# Nanobody mutants against a bacterial endonuclease

Target, a bacterial endonuclease: MNKYYVYIMASLSGTLYTGVTDDLERRVFEHQSKLIPGFSSKYNTTRLVYYEETGDVKEAINREKQIKS

Starting nanobody (both chains are numbered sequentially): QVQLQESGGGLVQAGGSLRLSCAASGRGVSSAPLGWFRQAPGKEREFVATVSWSGGTPVYADFVKGRFTLSRDNAKNMVYLQMNSLKPEDTAVYYCGAIGGDDDGSPSGLTIYWGQGTQVTVSS

Co-folded model of the target and the binder:
């Protein structure tokens, strides 16, 4: 069974990040550990504040776009 | 476009309960993640809980664990925060917030649209 997640991370200052992943636990860990160069390491978006699960990666991508619209 | 109105705050003794309500309206309300944040005197606004109108599991901040329950009524466009076992440190203004796209050029293209807030005061 395939699981995909649309998620939102936040910094303590309120900066938000959204993404799509098939492994939410690892992705959250990567944000918290700042192992990913770029946005999460620059803005310290280490707190998971929202997620949605779906079985369809296209639905996840569409939800990400809807949230950002 | 999303408009938010909080209610249900008040004064309660430690150990008591309150139920906060957030009426949401406007274009995009059914697709926006919605939730509660709070701001205590002299502190920054902090995350409490979120939920999606379309489903999914509510997410709670660590300090909430087991004491607050988030629910929703899609027919009325209402989100509720049931707060139990209240402590004096829960004293804050509680804001309903909707996460959506930011036209102001934030780093992620996302922002939180806020309601006006409702005061919760927990006396010892």
């Amino acid at each position: 069974m395939n699981k995909y997640y649309v998620y939102i991370m936040a910094s303590l200052s309120g900066t938000l990040y959204t993404g799509v992943t098939d492994d939410l636990e690892r992705r959250v860990f990567e944000h918290q550990s700042k192992l990913i160069p770029g946005f999460s390491s620059k803005y310290n978006t280490t707190r998971l504040v929202y997620y949605e699960e779906t079985g369809d990666v296209k639905e996840a991508i569409n939800r990400e776009k809807q949230i950002k619209s | 476009q999303v408009q938010l109105q909080e209610s249900g705050g008040g004064l309660v003794q430690a150990g008591g309960s309150l139920r906060l309500s957030c009426a949401a309206s406007g274009r995009g309300v059914s697709s926006a993640p919605l939730g509660w944040f709070r701001q205590a005197p002299g502190k920054e606004r902090e995350f409490v809980a979120t939920v999606s109108w379309s489903g999914g599991t509510p997410v709670y901040a660590d300090f909430v664990k087991g004491r607050f329950t988030l629910s929703r009524d899609n027919a009325k466009n209402m989100v509720y925060l049931q707060m139990n076992s209240l402590k004096p440190e829960d004293t804050a203004v509680y804001y309903c917030g909707a996460i959506g796209g930011d036209d102001d050029g934030s780093p992620s293209g996302l922002t939180i649209y806020w309601g006006q807030g409702t005061q919760v005061t927990v006396s010892s």

All structures here are predictions, and every binding effect is computed from them rather than measured.

## P33->F/G100->A/S108->Q

Problem: True or false: this mutant is predicted to outbind the starting nanobody, our working design.

Solution: False; it is predicted to fall far short, with no reliable pose. In CDR1, P33 lies against target Y50 and I67, where phenylalanine may be too bulky. In CDR3, G100 grazes target I67, while S108 meets target F39 and hydrogen-bonds to the L16 backbone. Any of the swaps could be responsible.

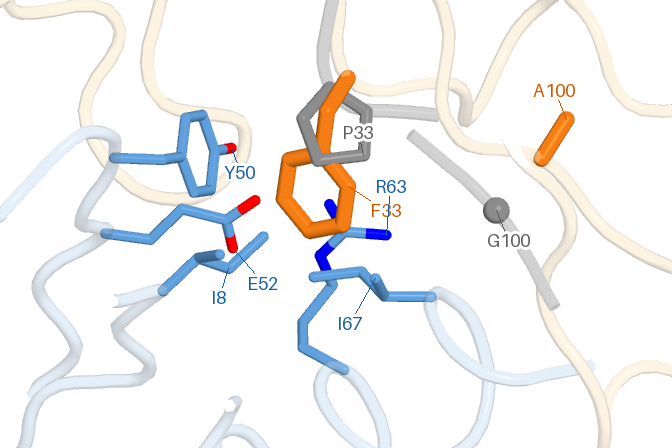
P33->F/G100->A overlaid on the earlier pose, with old side chains gray, new ones orange and target residues, including Y50 and I67, blue. Each close-up shows one of several predicted models, with close polar atoms joined by dashes; the description keeps to bonds found in a majority of the models.

## G101->E/S108->Y/T111->W

Problem: Keep or toss these CDR3 swaps?

Solution: Toss; predicted binding worsens sharply, and no convincing complex forms. G101 makes a backbone hydrogen bond with target I67, which may depend on glycine's flexibility. Large rings at 108 and 111 could also crowd target L16.

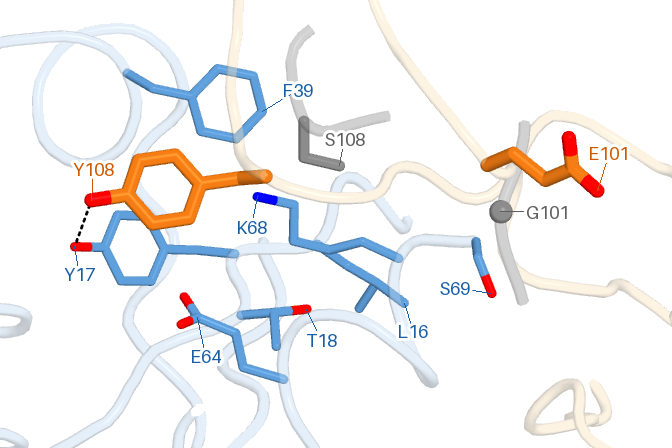
S108->Y/G101->E near target L16, F39 and K68.

## G56->V/S108->G

Problem: Is this pair likely to strengthen binding?

Solution: No, it is predicted to be neutral and is dropped. CDR2 position 56 makes no lasting contact either way. G108 gives up serine's hydrogen bond while P107 gains target T15, suggesting the bond is dispensable.

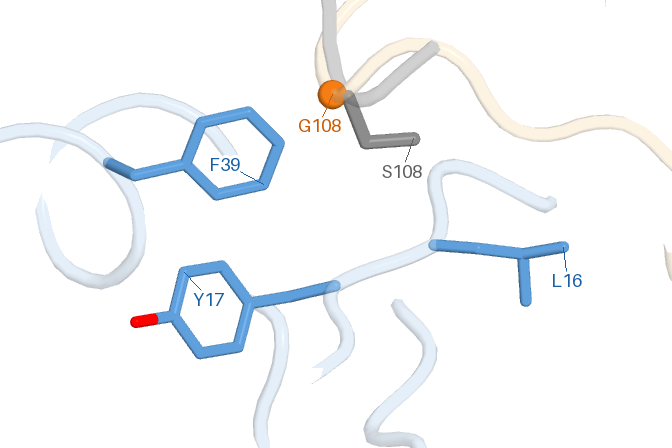
S108->G beside target L16, Y17 and F39.

## T57->W/V59->L/S108->G

Problem: Does this mutant have better predicted affinity than the working design?

Solution: Yes, and it becomes the working design. In CDR2, T57 only brushes target Y51, whereas tryptophan's broad ring covers Y51, E52 and E53. The longer L59 adds target L48 to valine's V49, Y50 and Y51. Since S108->G appeared in a neutral mutant, fuller coverage of this strand probably explains the gain.

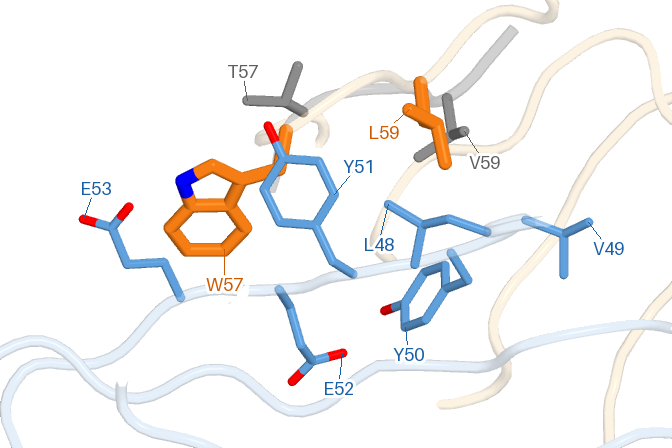
V59->L/T57->W along target L48 to E53.

## P107->S/T111->S

Problem: Explain briefly how these CDR3 swaps change predicted binding.

Solution: They erode it and are discarded. Proline's nonpolar ring nestles against target T15, F39 and Y43, and polar serine loses them all. Position 111 skims target L16 either way, so P107->S is the likelier cause.

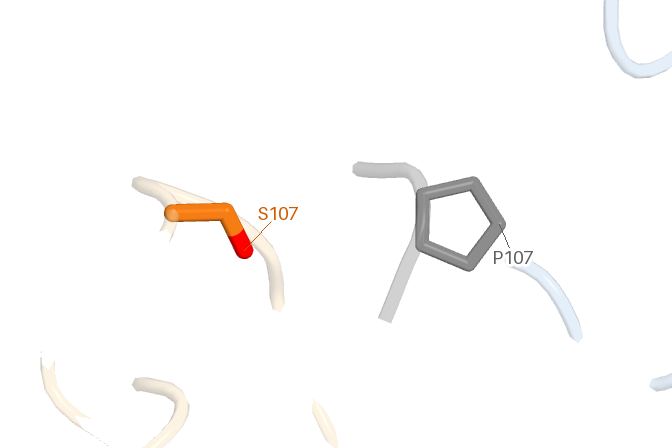
P107->S, with the old binder overlaid on the new pose and no target residue close enough to draw.

## W57->P/P107->G/I112->V

Problem: True or false: this mutant is predicted to outperform the working design.

Solution: False; it fares far worse, with no dependable pose. The swaps remove the rings at 57 and 107 and shorten CDR3's I112, which rests on target L16. The combined loss of nonpolar surface may be too great.

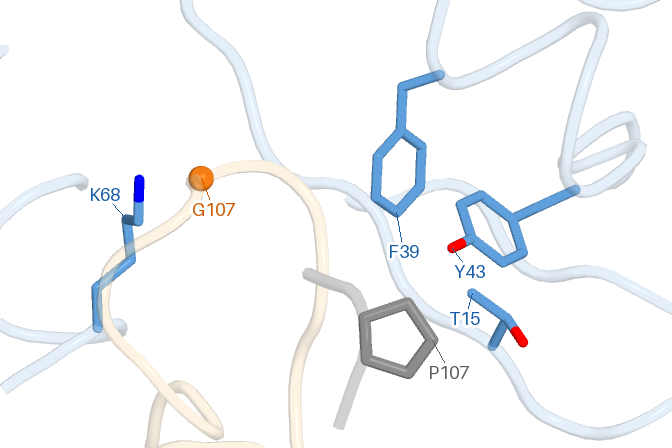
P107->G overlaid on the earlier pose, near target T15, F39 and Y43.

## G100->R/P107->S/T111->D

Problem: Keep or toss this CDR3 mutant?

Solution: Toss; predicted binding worsens. The new charges make only glancing contacts, R100 with target I67 and S69, and D111 with target L16. S107 again loses the aromatic patch, which probably outweighs L110 reaching target I8.

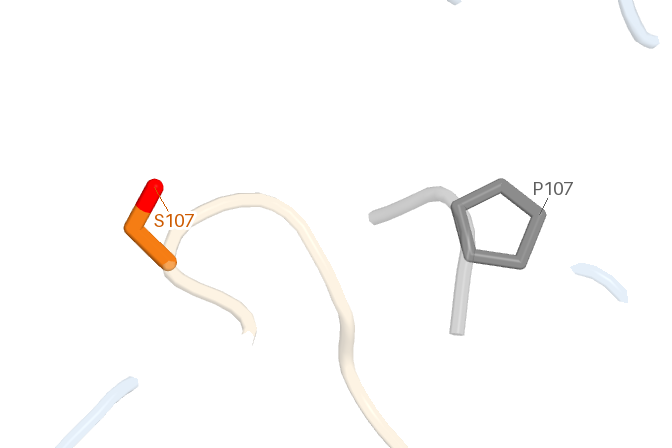
P107->S, with the old binder overlaid on the new pose and no target residue within drawing range.

## P33->I/L59->V

Problem: Are these swaps likely to strengthen binding?

Solution: No, they are predicted to weaken it and are dropped. I33 keeps proline's partners, but the shorter V59 loses target L48. Binder W57 slips off target Y51 and E52, and S52 replaces S31 in hydrogen-bonding to target R63, suggesting a shifted fit.

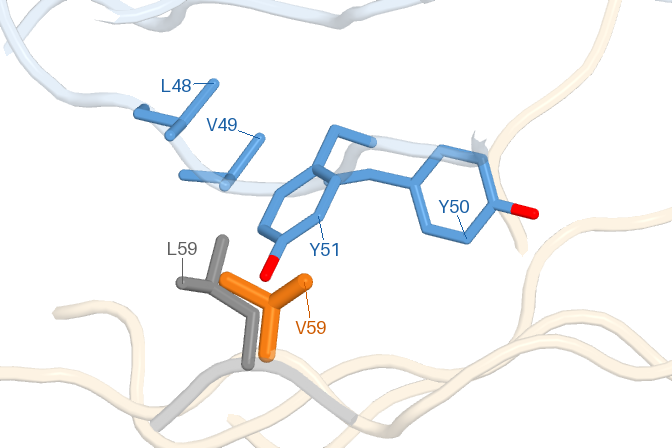
L59->V beside target L48 to Y51.

## S31->T/P58->T/I99->F/L110->I

Problem: Does this mutant have better predicted affinity than the working design?

Solution: Yes, and it takes over as the working design. In CDR3, F99 extends isoleucine's contact with target I8 to L16 and V49, plausibly filling a hydrophobic patch. I110 keeps target L16 and gains I8, but loses T18, I67 and K68. In CDR1, T31 keeps the backbone hydrogen bond to target R63 but loses serine's bond to Q66. CDR2's T58 just reaches target Y51. No swap can be credited alone.

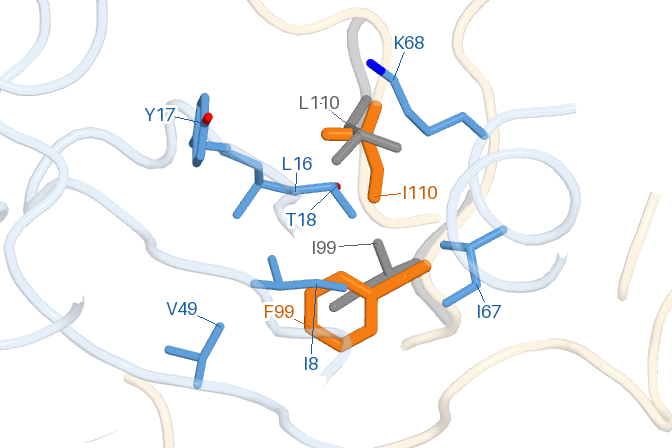
L110->I/I99->F around target I8, L16 and V49.

## V51->T/S52->Y/G101->N/I112->L

Problem: How do these swaps change predicted binding?

Solution: They erode it severely, leaving no credible pose, and are discarded. CDR2's V51 grazes target Y50 and S52 lies against it, so tyrosine may not fit. N101 may disturb the backbone bond to target I67, and L112 alters the shape facing target L16.

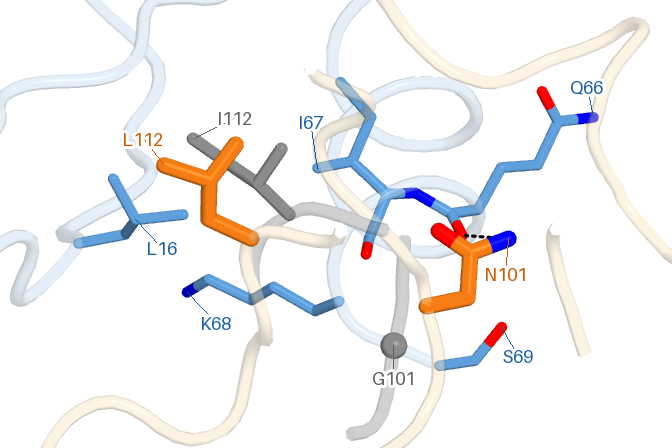
G101->N/I112->L near target L16 and I67.

## T50->D/W57->F/T58->S/P107->Y

Problem: True or false: this mutant is predicted to outbind the working design.

Solution: False; it does far worse and finds no reliable pose. CDR2's T50 hydrogen-bonds to the target V49 backbone and touches Y50, a snug site that may not tolerate charge. Shrinking 57 and 58 or replacing P107 could also contribute.

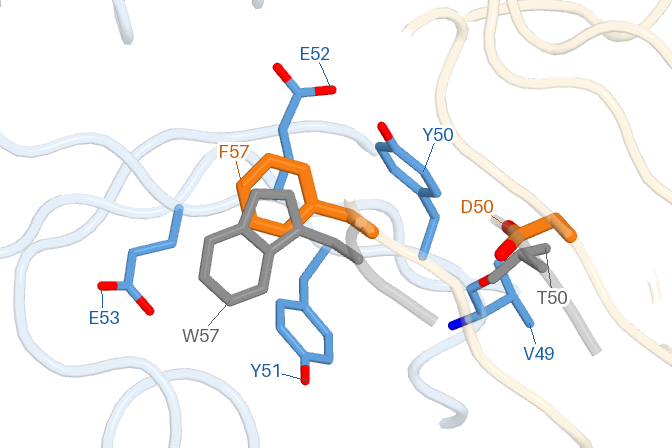
W57->F/T50->D along target V49 to E53.

## T50->I/F99->Y

Problem: Keep or toss this pair?

Solution: Toss; predicted binding drops steeply and the pose is uncertain. Isoleucine lacks the hydroxyl that T50 offers the target V49 backbone, while tyrosine brings one into the hydrophobic patch of target I8, L16 and V49. Either mismatch might suffice.

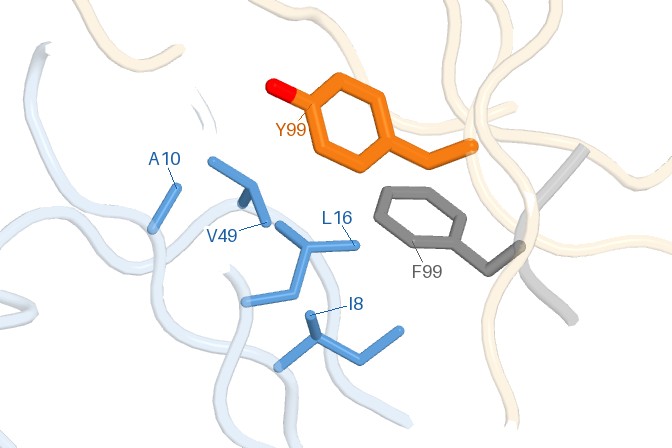
F99->Y among target I8, A10, L16 and V49.

## P33->Y/W57->F/P107->A

Problem: Is this mutant likely to strengthen binding?

Solution: No, it is predicted to be much weaker, with no trustworthy pose, and is dropped. Y33 may crowd target Y50 and I67, while F57 and A107 offer less surface to the strand and the aromatic patch.

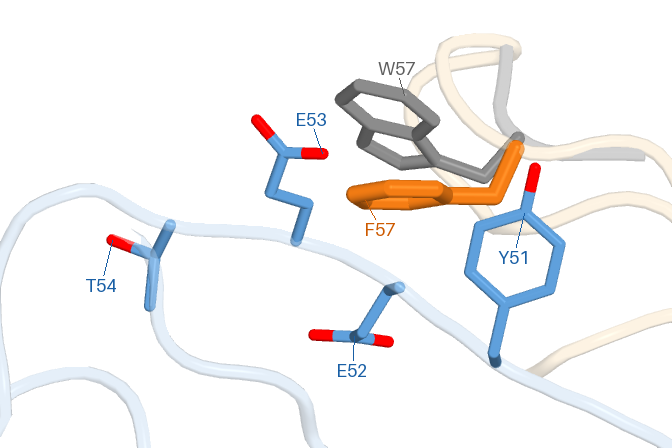
W57->F overlaid on the earlier pose, beside target Y51 to E53.

## T31->H/P107->L/I110->T

Problem: Does this mutant have better predicted affinity than the working design?

Solution: No, far poorer, so it is discarded. H31 loses target Q66. L107 merely skims target F39, suggesting that proline's shape matters beyond its hydrophobicity. T110 trades contact with target I8 for a hydrogen bond to T18, apparently without making up the losses.

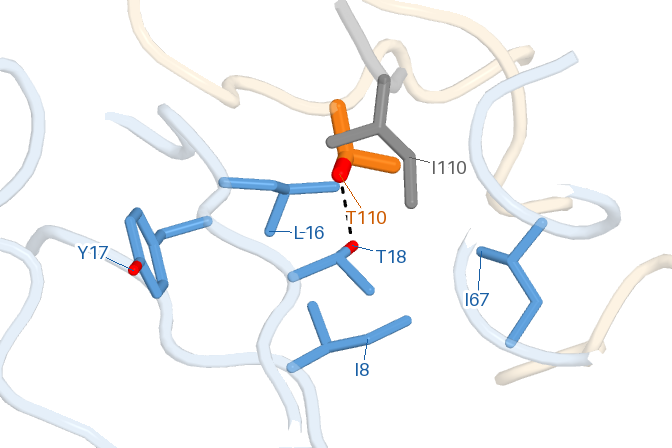
I110->T near target I8, L16 and T18.

## G100->L/D104->G

Problem: Explain briefly how these CDR3 swaps change predicted binding.

Solution: They boost it, giving a new working design. Their own contacts do not explain why: 100 still grazes target I67, and 104 stays clear. The loop may settle differently, since I110 gains target I67 and K68. CDR1's R27 also gains a hydrogen bond to the target S69 backbone.

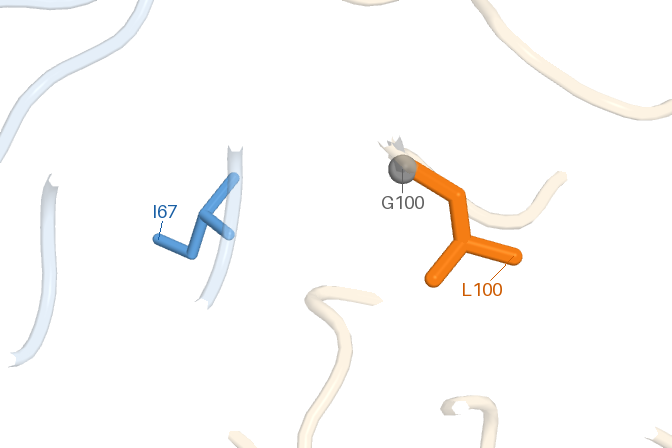
G100->L beside target I67.

## T31->N/W57->I/L59->V

Problem: True or false: this mutant is predicted to outperform the working design.

Solution: False; it underperforms. I57 still touches target Y51 to E53, but cannot make the hydrogen bond that W57 now forms with the E53 backbone. N31 loses target Q66 and V59 loses target L48. Binder W53 gains target R63, seemingly too little to compensate.

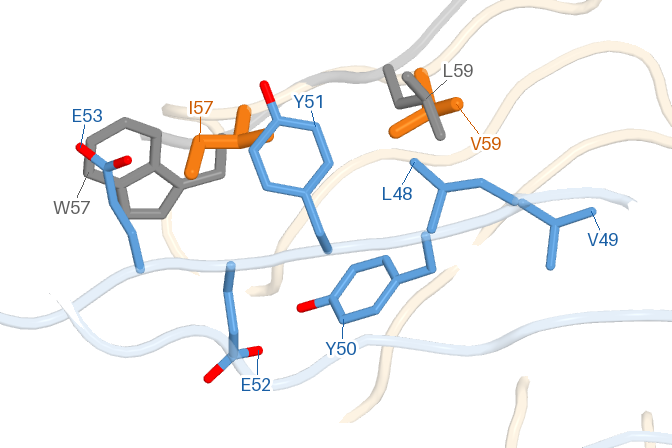
L59->V/W57->I along target L48 to E53.

## R27->P/L59->I/G101->A

Problem: Keep or toss this mutant?

Solution: Toss; predicted binding worsens greatly. P27 loses the hydrogen bond to target S69, and A101 touches S69 but loses the backbone bond to I67. I59 loses target V49 and Y50, perhaps because it branches closer to the backbone than leucine.

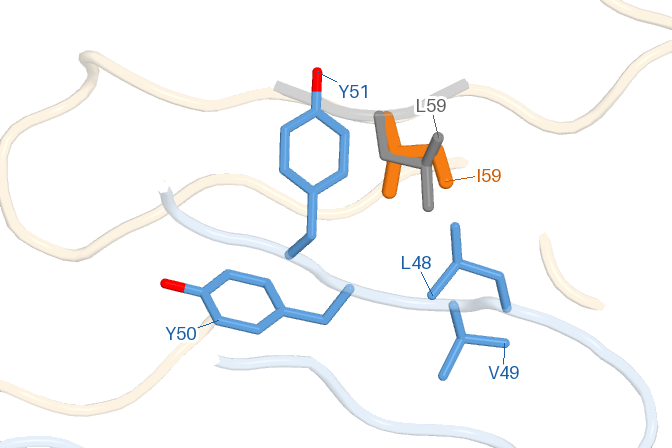
L59->I beside target L48 to Y51.

## T31->S/W57->T/L59->V/I110->L

Problem: Are these reversions likely to strengthen binding?

Solution: No, they are predicted to weaken it greatly and are dropped. T57 loses target E53, V59 loses target L48, and L110 loses target K68. New hydrogen bonds, from S31 to target Q66 and G108 to target K68, apparently cannot replace that packing.

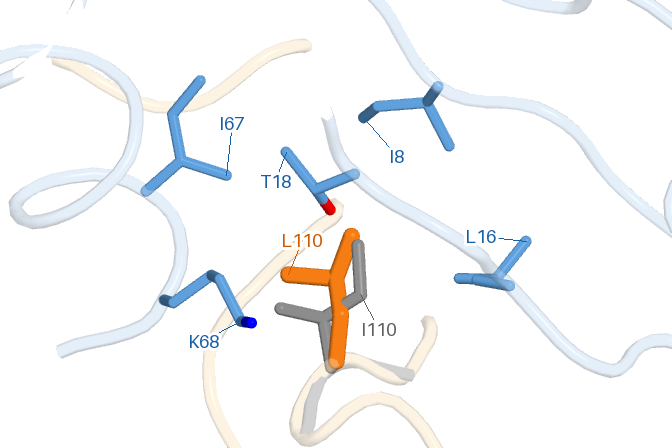
I110->L among target I8, L16, I67 and K68.

## What the target wants

The best design overall is the working design reached with G100->L/D104->G: QVQLQESGGGLVQAGGSLRLSCAASGRGVSTAPLGWFRQAPGKEREFVATVSWSGGWTLYADFVKGRFTLSRDNAKNMVYLQMNSLKPEDTAVYYCGAFLGDDGGSPGGITIYWGQGTQVTVSS

It is predicted to bind far better than the start, with moderate confidence in its interface.

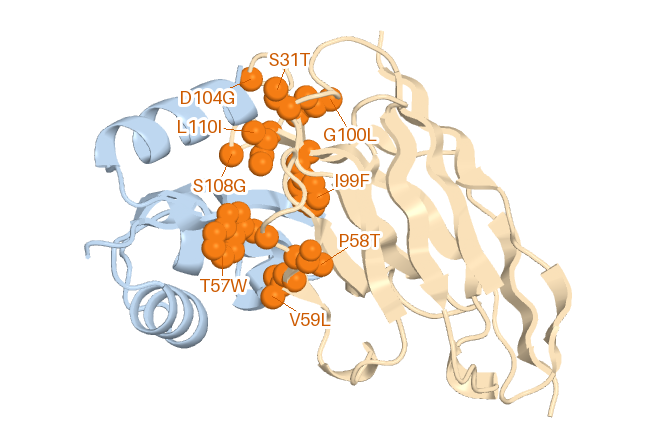
The final complex, with the target pale blue, the binder pale orange and changed side chains as orange spheres.

Because swaps came in groups, individual preferences are inferences. Along the target strand from L48 to E53, the predictions favor a broad tryptophan at binder position 57, leucine at 59 and a hydrogen-bonding threonine at 50. The hydrophobic patch around target I8 and L16 suits nonpolar F99, I110 and I112. Compact prolines fit at 107, against target F39 and Y43, and at 33, against target Y50 and I67. Binder T31, G101 and R27 supply hydrogen bonds to target R63, I67 and S69, respectively.

The predictions disfavor replacing either proline or G101, shrinking 57 or 59, enlarging 108, and adding polar groups at 99 or 110.